# A nanobody interface on a CRM domain-containing protein

A leucine set among the acidic side chains of a helix is the most distinctive residue of this site on a CRM domain-containing protein from Pseudomonadota. The binder facing it is a nanobody. Every structure and every effect on binding described here is a computed estimate, presumably reasonable but never measured.

Target sequence: MDTSFRQSLKAQAHHLKPVVLLGAKGLTEAVIAETNIALLAHELIKVKINGAEKEDRILMANELCQQLKAELVQLIGNTAIVYRKNEEQ

Starting nanobody: QVQLQESGGGLVEAGGSLRLSCLGSGLISSLSIVGWFRQAPGKEREFVASILTINGGTNYADSVKGRFTISRDNAKNTVYLQMSSLKPEDTAVYYCAGLVGRKPTVWGQGTQVTVSS

Predicted complex (target, then binder):
Amino acid sequence: MDTSFRQSLKAQAHHLKPVVLLGAKGLTEAVIAETNIALLAHELIKVKINGAEKEDRILMANELCQQLKAELVQLIGNTAIVYRKNEEQ
Amino acid sequence: QVQLQESGGGLVEAGGSLRLSCLGSGLISSLSIVGWFRQAPGKEREFVASILTINGGTNYADSVKGRFTISRDNAKNTVYLQMSSLKPEDTAVYYCAGLVGRKPTVWGQGTQVTVSS
Repeated sequence: MDTSFRQSLKAQAHHLKPVVLLGAKGLTEAVIAETNIALLAHELIKVKINGAEKEDRILMANELCQQLKAELVQLIGNTAIVYRKNEEQ
Repeated sequence: QVQLQESGGGLVEAGGSLRLSCLGSGLISSLSIVGWFRQAPGKEREFVASILTINGGTNYADSVKGRFTISRDNAKNTVYLQMSSLKPEDTAVYYCAGLVGRKPTVWGQGTQVTVSS
């Protein structure tokens, strides 16, 4: 992902509210499926990752994005900004 | 539980290469993802690279992309970090970590990498 496009996604994401929440059970299959649905609907979403240490949140965000073939645009505190372009049709 | 032990750190000249190993005391494949982090003096611990157990998918910090390669050898129960084109700013203690069942898990004690100019 090129730098200018990444910066534009960060700007667009600033006003979004989280649409997926990782709760006490962490990164479950249900959360992965919910995130896939959200990406199909919106392409750019916020995912809230509650609990855990910063490094664990990084690994969870990386696992989520790698499984969904999505880009991790940014991780700020407990919020991951995730992007996946939809191929129409 | 799985415990992790890093090795392979040392002193290397700029432009050189070094291979770090992360050996598990239990099956490292029981970790859903394994990653490397590093902490330089006076700085916060930062992400370096990760490898996903189920499909081998990798992710890299921008600062190391193209220079570092993470890989896994299940037969040796080991995750590797191959570091090339090393720079003085790569000097840090490198830590291996992973998620057990997608929940917080273990850290190694770290291995020192020092890159001299």

Residues are numbered sequentially along each chain, without an antibody numbering scheme. The leucine is target L59, and binder I33, F37 and L99 initially rest against it. Binder CDR3 and framework residues meet target E55 and D56 near the start of the helix, while CDR2 reaches target N62, E63 and Q66 farther along. Each trial makes one or more changes to the template, meaning the best nanobody so far.

## The helix face and its CDR2 edge

With S50D+L99F+T105V, the predicted association of the binder with the target seems to deteriorate. In the template, binder S50 hydrogen-bonds to target N62, binder L99 lies against target L59 and M60, and binder T105 grazes target D56. The variant cannot be placed reliably, so its contacts are unknown. An added carboxylate near an acidic helix and a bulky ring at its center are both plausible liabilities.

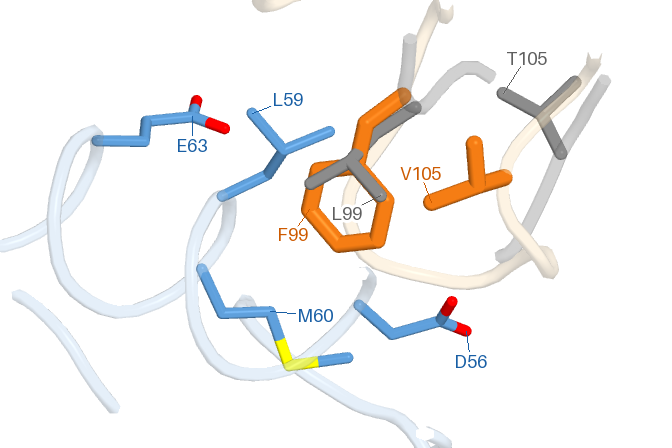
Binder changes L99F+T105V are shown with old side chains in gray, new ones in orange, and target D56, L59, M60 and E63 in blue. Only one of the repeated predictions is pictured each time, with dashes for its possible hydrogen bonds; a bond that most other predictions lack is treated as absent in the text.

Modelled engagement of the target by the I33H+G98M+P104N variant wanes sharply. Binder I33 ordinarily spans target L59, N62 and E63, binder G98 just reaches target L59, and binder P104 rests on target D56. No dependable arrangement emerges for the variant. Methionine may need room that glycine does not, and the other changes make nonpolar contacts more polar, but these effects cannot be separated.

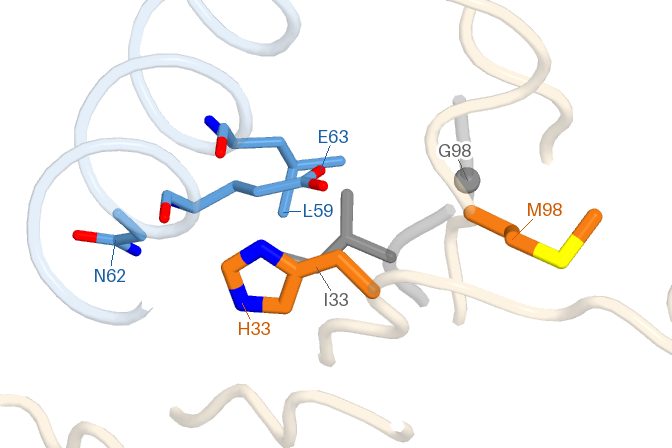
Binder changes I33H+G98M appear beside target L59, N62 and E63.

The calculations indicate that N55E favors complex formation, and the variant becomes the template. The binder's CDR2 asparagine brushes target Q66, whereas the glutamate brushes target Q67. Nearby, binder S50 switches its hydrogen bond from target N62 to Q66, and the backbone of binder G57 also bonds to Q66. Packing is both gained and lost elsewhere. Since the glutamate itself touches so little, the benefit may come from a reseating of CDR2.

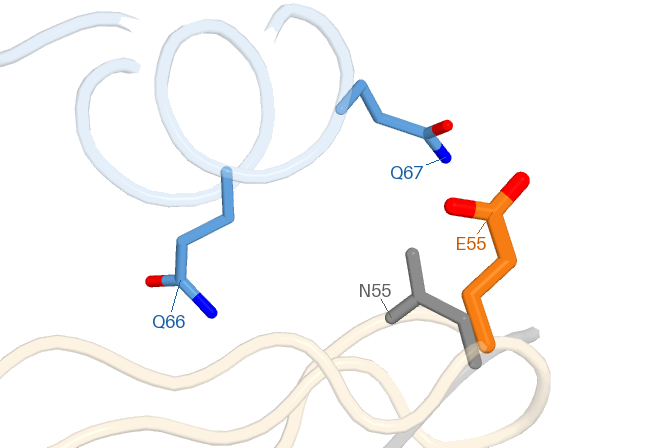
Binder change N55E is shown with target Q66 and Q67.

Given I33L, the variant is expected to fall short of the template in binding the target. The CDR1 isoleucine contacts target N62 and E63, while leucine, which branches farther from the backbone, contacts target L59 and E63. Binder R45 and L99 gain packing as well, so the contacts do not readily explain the decline.

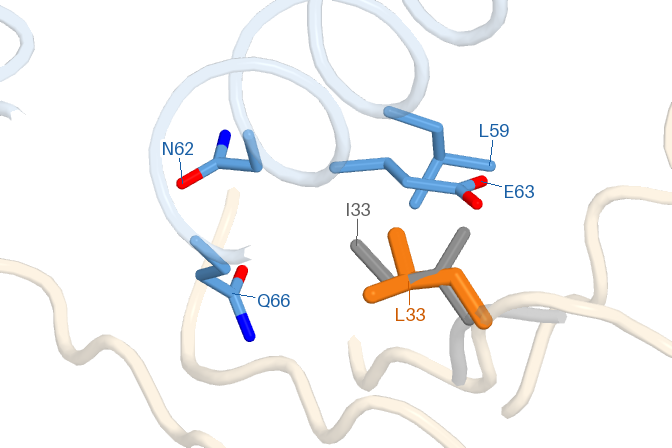
Binder change I33L appears with target L59, N62, E63 and Q66.

With S50P, the computed association seems to deteriorate severely. Binder S50 hydrogen-bonds to target Q66 in the template, and the proline variant has no trustworthy placement. Proline lacks both the hydroxyl and the backbone amide hydrogen of serine, and its ring may also distort the strand leading into CDR2.

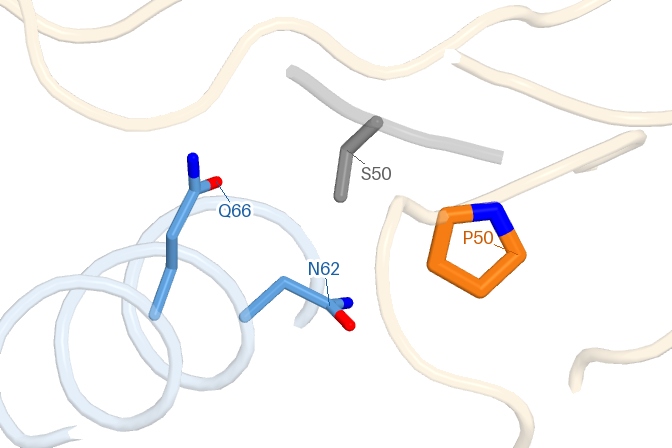
Binder change S50P is drawn beside target N62 and Q66.

Predicted engagement by the I51Q+G98Y+L99I variant falls steeply. In the template, binder I51 and G98 lightly touch target Q66 and L59, respectively, and binder L99 covers target D56, L59 and M60. The variant's position is uncertain. Both large replacements of binder G98 accompany a large decline, which suggests limited space there, although neither is tested alone.

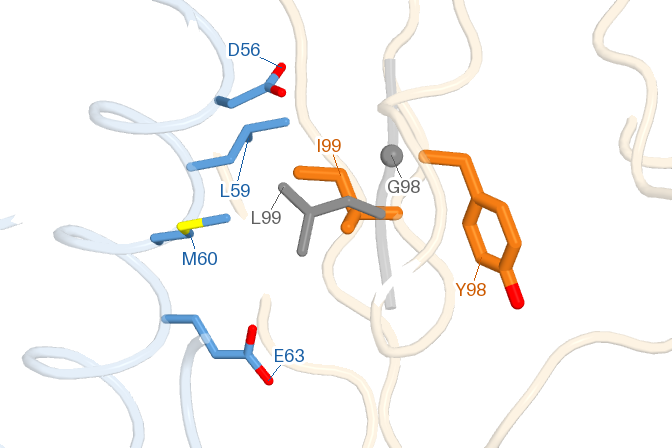
Binder changes L99I+G98Y are shown near target D56, L59, M60 and E63, with the variant laid onto the earlier design's pose.

## The flanks around target D56 and Q66

According to the calculations, K103R+P104H+T105S strongly favors complex formation, and all three CDR3 changes enter the template. Binder K103 has no stable partner, but arginine lies against G26 in a target loop. Binder H104, like the proline before it, only skims target D56. Binder S105 keeps the threonine's hydrogen bond to D56 and adds bonding through its backbone.

Elsewhere, binder R102 pairs backbone to backbone with target L27, binder E55 hydrogen-bonds to target Q67, and binder I33 regains target L59. Removing proline may let CDR3 settle against both helix and loop, though no single change can take the credit.

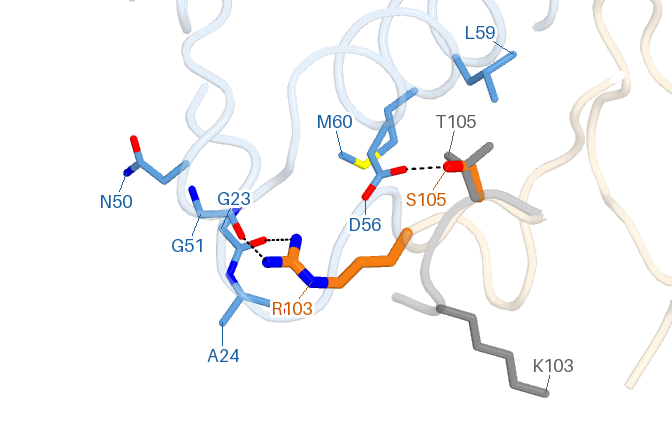
Binder changes K103R+T105S are shown with target G23, A24, N50, G51, D56, L59 and M60, with the old binder laid onto the new pose.

Given L99Q+S105R, the variant is expected to bind far less well than the template. Glutamine at binder position 99 retains target L59 but gives up M60. Arginine at 105 replaces the serine's hydrogen bonds to target D56 with packing there and salt bridges to target E53 and D56. Hydrogen bonds from binder S50, E55 and R102 also disappear, suggesting that the new charge pairs do not repay a disturbed fit.

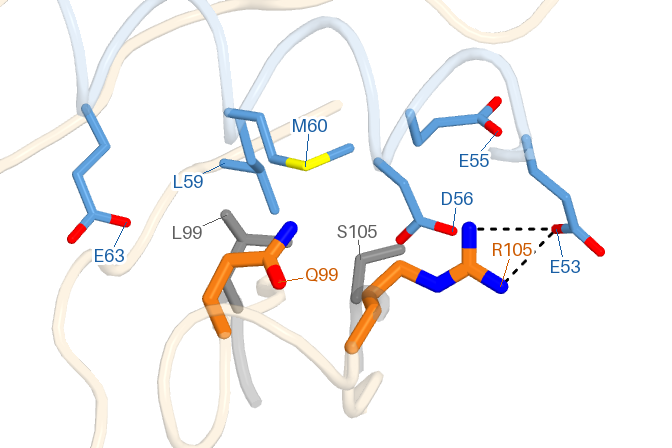
Binder changes L99Q+S105R appear with target E53, E55, D56, L59, M60 and E63.

With L52S+G57I, the modelled association seems to worsen greatly. Binder L52 lies across target E63, Q66 and Q67, whereas serine offers only a backbone hydrogen bond to Q66. Binder I57 keeps the glycine's backbone bond to Q66 and adds packing, but binder E55 loses its bond to Q67. Loss of the leucine is a plausible cause, since even these polar target side chains have carbon stems that suit a nonpolar partner.

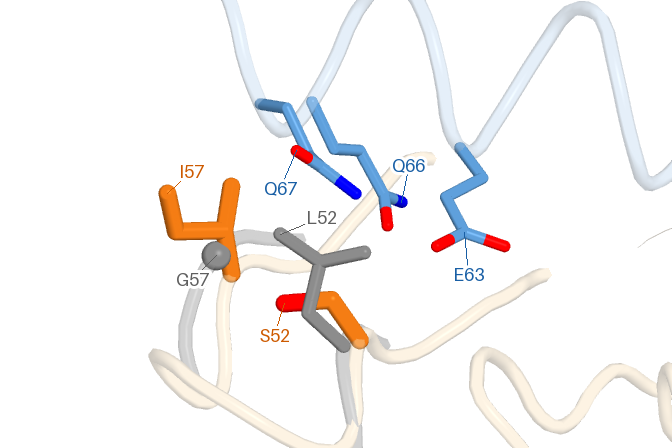
Binder changes L52S+G57I are drawn with target E63, Q66 and Q67.

Computed engagement by the E55N+H104S variant wanes. Restoring asparagine at binder position 55 removes the hydrogen bond to target Q67 and leaves no lasting contact, while serine at 104 is as marginal to target D56 as histidine is. Binder S105 also loses its backbone bond to D56. The result agrees with the earlier benefit of N55E, although H104S may contribute.

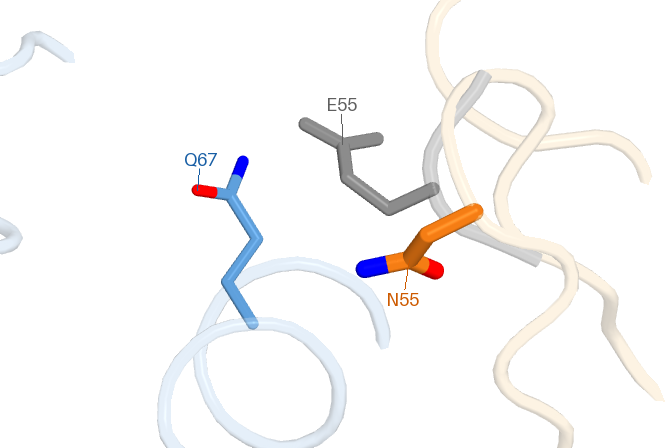
Binder change E55N is shown beside target Q67.

The calculations indicate that L52H+T58I strongly disfavors complex formation. Binder H52 hydrogen-bonds to target E63 and still meets Q66, but lacks the leucine's packing against E63 and Q67. Binder position 58 loses its faint contact with Q66. Binder S50 gives up its backbone bond to Q66 and gains a bond to target N62, so CDR2 may be shifting into a less suitable position.

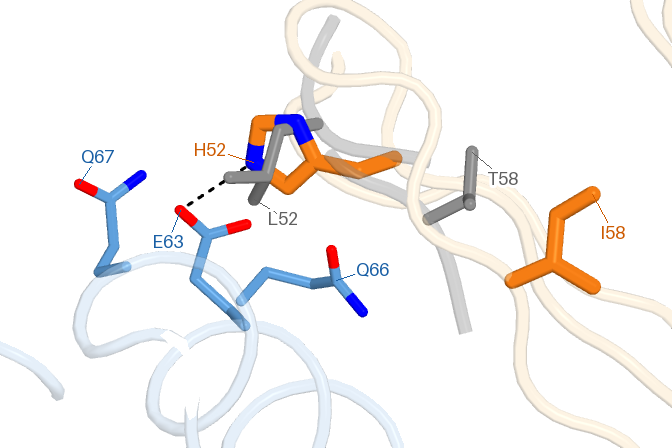
Binder changes L52H+T58I appear beside target E63, Q66 and Q67.

Given H104P+S105I, the variant is expected to trail the template in binding. Binder position 104 remains peripheral to target D56. Isoleucine at 105 keeps the backbone bond to D56 and presses against target E55, D56 and L59, but has no hydroxyl for side-chain bonding. Binder R102 also loses its backbone pairing and packing with target L27. The added nonpolar contact apparently fails to offset these losses.

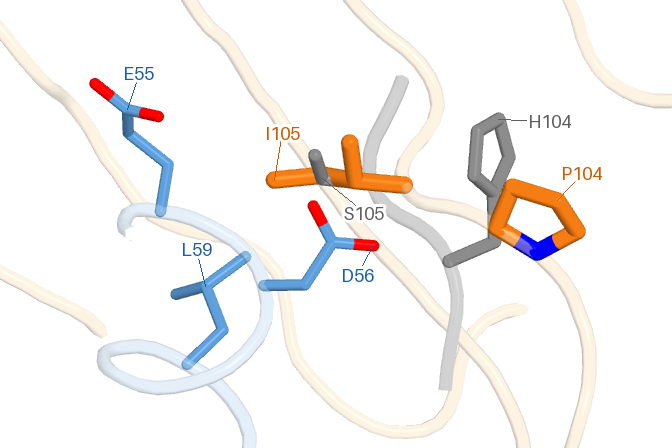
Binder changes S105I+H104P are shown with target E55, D56 and L59.

## The center around target L59 and E63

With L99K, the predicted association seems to hold, and the template keeps its leucine. Lysine exchanges packing against target L59 and M60 for a salt bridge to target E63. Meanwhile, binder R102 loses its salt bridges to target E29 and E63 and gains contact with target G26 and T28. The gains and losses may roughly cancel, so a hydrophobic residue is not the only workable choice at binder position 99.

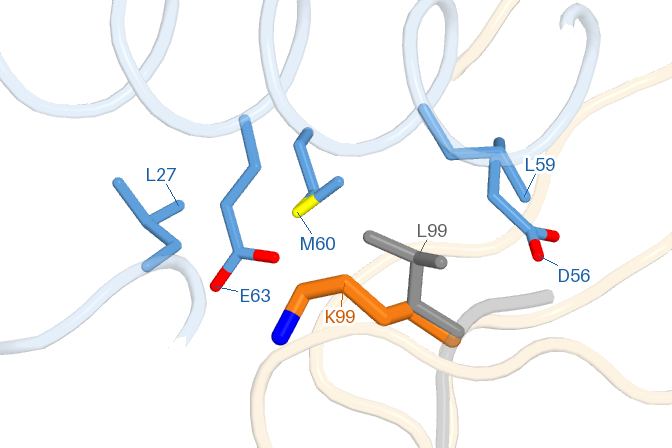
Binder change L99K is drawn with target L27, D56, L59, M60 and E63.

Modelled engagement by the I33T variant weakens. Binder I33 reaches target L59, N62 and E63, but the smaller, more polar threonine reaches only L59. Although binder N59 gains packing against target N62, this probably does not replace the isoleucine's coverage of the helix.

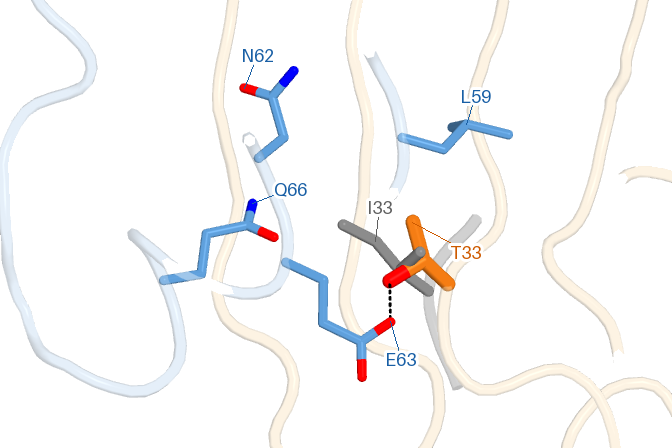
Binder change I33T appears beside target L59, N62, E63 and Q66.

In the calculations, G35M+L99E+R102F heavily disfavors complex formation. In the template, binder G35 grazes target L59, binder L99 covers target L59 and M60, and binder R102 holds target L27 while forming salt bridges to target E29 and E63. No reliable complex is obtained for the variant. Adding a negative charge and removing a positive one plausibly suits this acidic surface poorly, and methionine may add crowding.

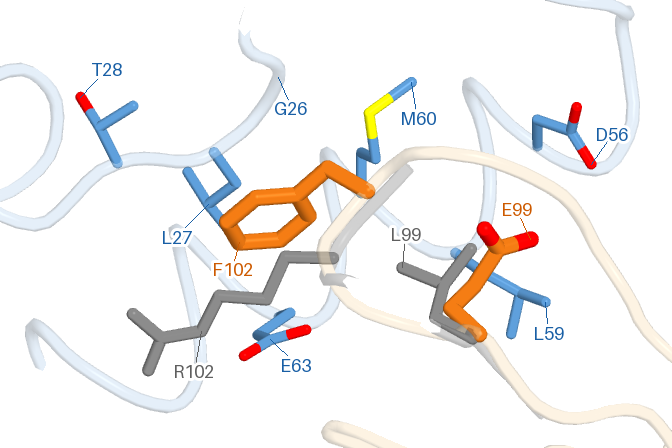
Binder changes R102F+L99E are shown near target G26, L27, T28, D56, L59, M60 and E63, with the variant laid onto the earlier design's pose.

Given I33L+G57S, the variant is expected to surpass the template in binding, and both changes are kept. Binder L33 retains target N62 and E63 but releases L59, while binder S57 preserves the backbone bond to target Q66. Binder A97 now meets target L59, binder L99 extends to target E63, and binder D62 bonds to the backbone of target M1. Against this, binder F47 loses packing with target I58, and binder E55 and N59 lose hydrogen bonds. Because I33L alone is unfavorable in an earlier template, the gain may reflect G57S, the pairing, or the altered CDR3.

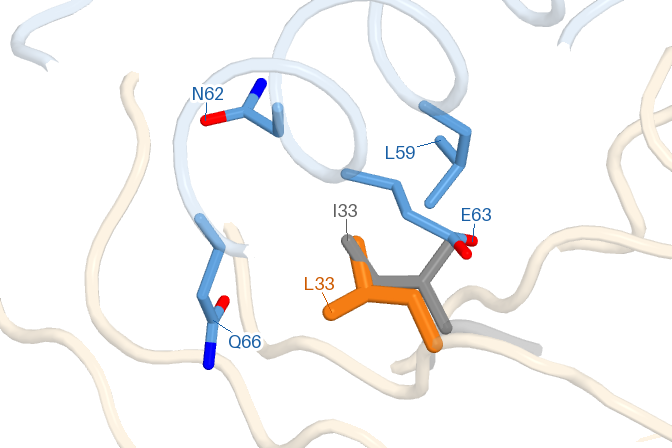
Binder change I33L is shown with target L59, N62, E63 and Q66.

## The interface as a whole

The best design overall carries I33L+N55E+G57S+K103R+P104H+T105S. It is predicted to bind far better than the starting nanobody, and its interface is modelled with confidence.

Final nanobody: QVQLQESGGGLVEAGGSLRLSCLGSGLISSLSLVGWFRQAPGKEREFVASILTIEGSTNYADSVKGRFTISRDNAKNTVYLQMSSLKPEDTAVYYCAGLVGRRHSVWGQGTQVTVSS

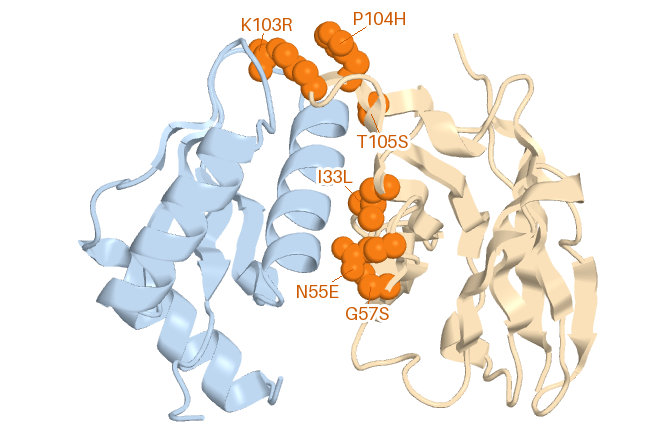
The whole final complex shows the target in pale blue and the binder in pale orange, with side chains that differ from the start as orange spheres.

The predictions favor a largely nonpolar cover over the target helix. Binder F37 and W107 lie on target I58 and L59, supported by binder A97 and L99, while binder L33 and L52 cover the stretch from target N62 to Q67. Small polar residues supply the hydrogen bonds: binder S32 to target E63, binder S50 and S57 to target Q66, and binder S105 to target D56, often through the backbone. Glutamate is preferred to asparagine at binder position 55, although its bond to target Q67 does not persist.

Beside the helix, the favored design uses arginines to engage the backbone of the target's loops. Binder R102 bonds to target L27, and binder R103 to target G23, A24, N50 and G51.

The predictions argue against proline at binder position 50 and threonine at 33. Less certainly, because these changes come in combinations, they discourage bulk at binder positions 35 and 98, polar replacements at 52, large side chains at 105, and glutamine or glutamate at 99, where lysine is tolerated. Overall, they favor keeping the helix covered and the backbone hydrogen bonds intact over adding salt bridges at their expense.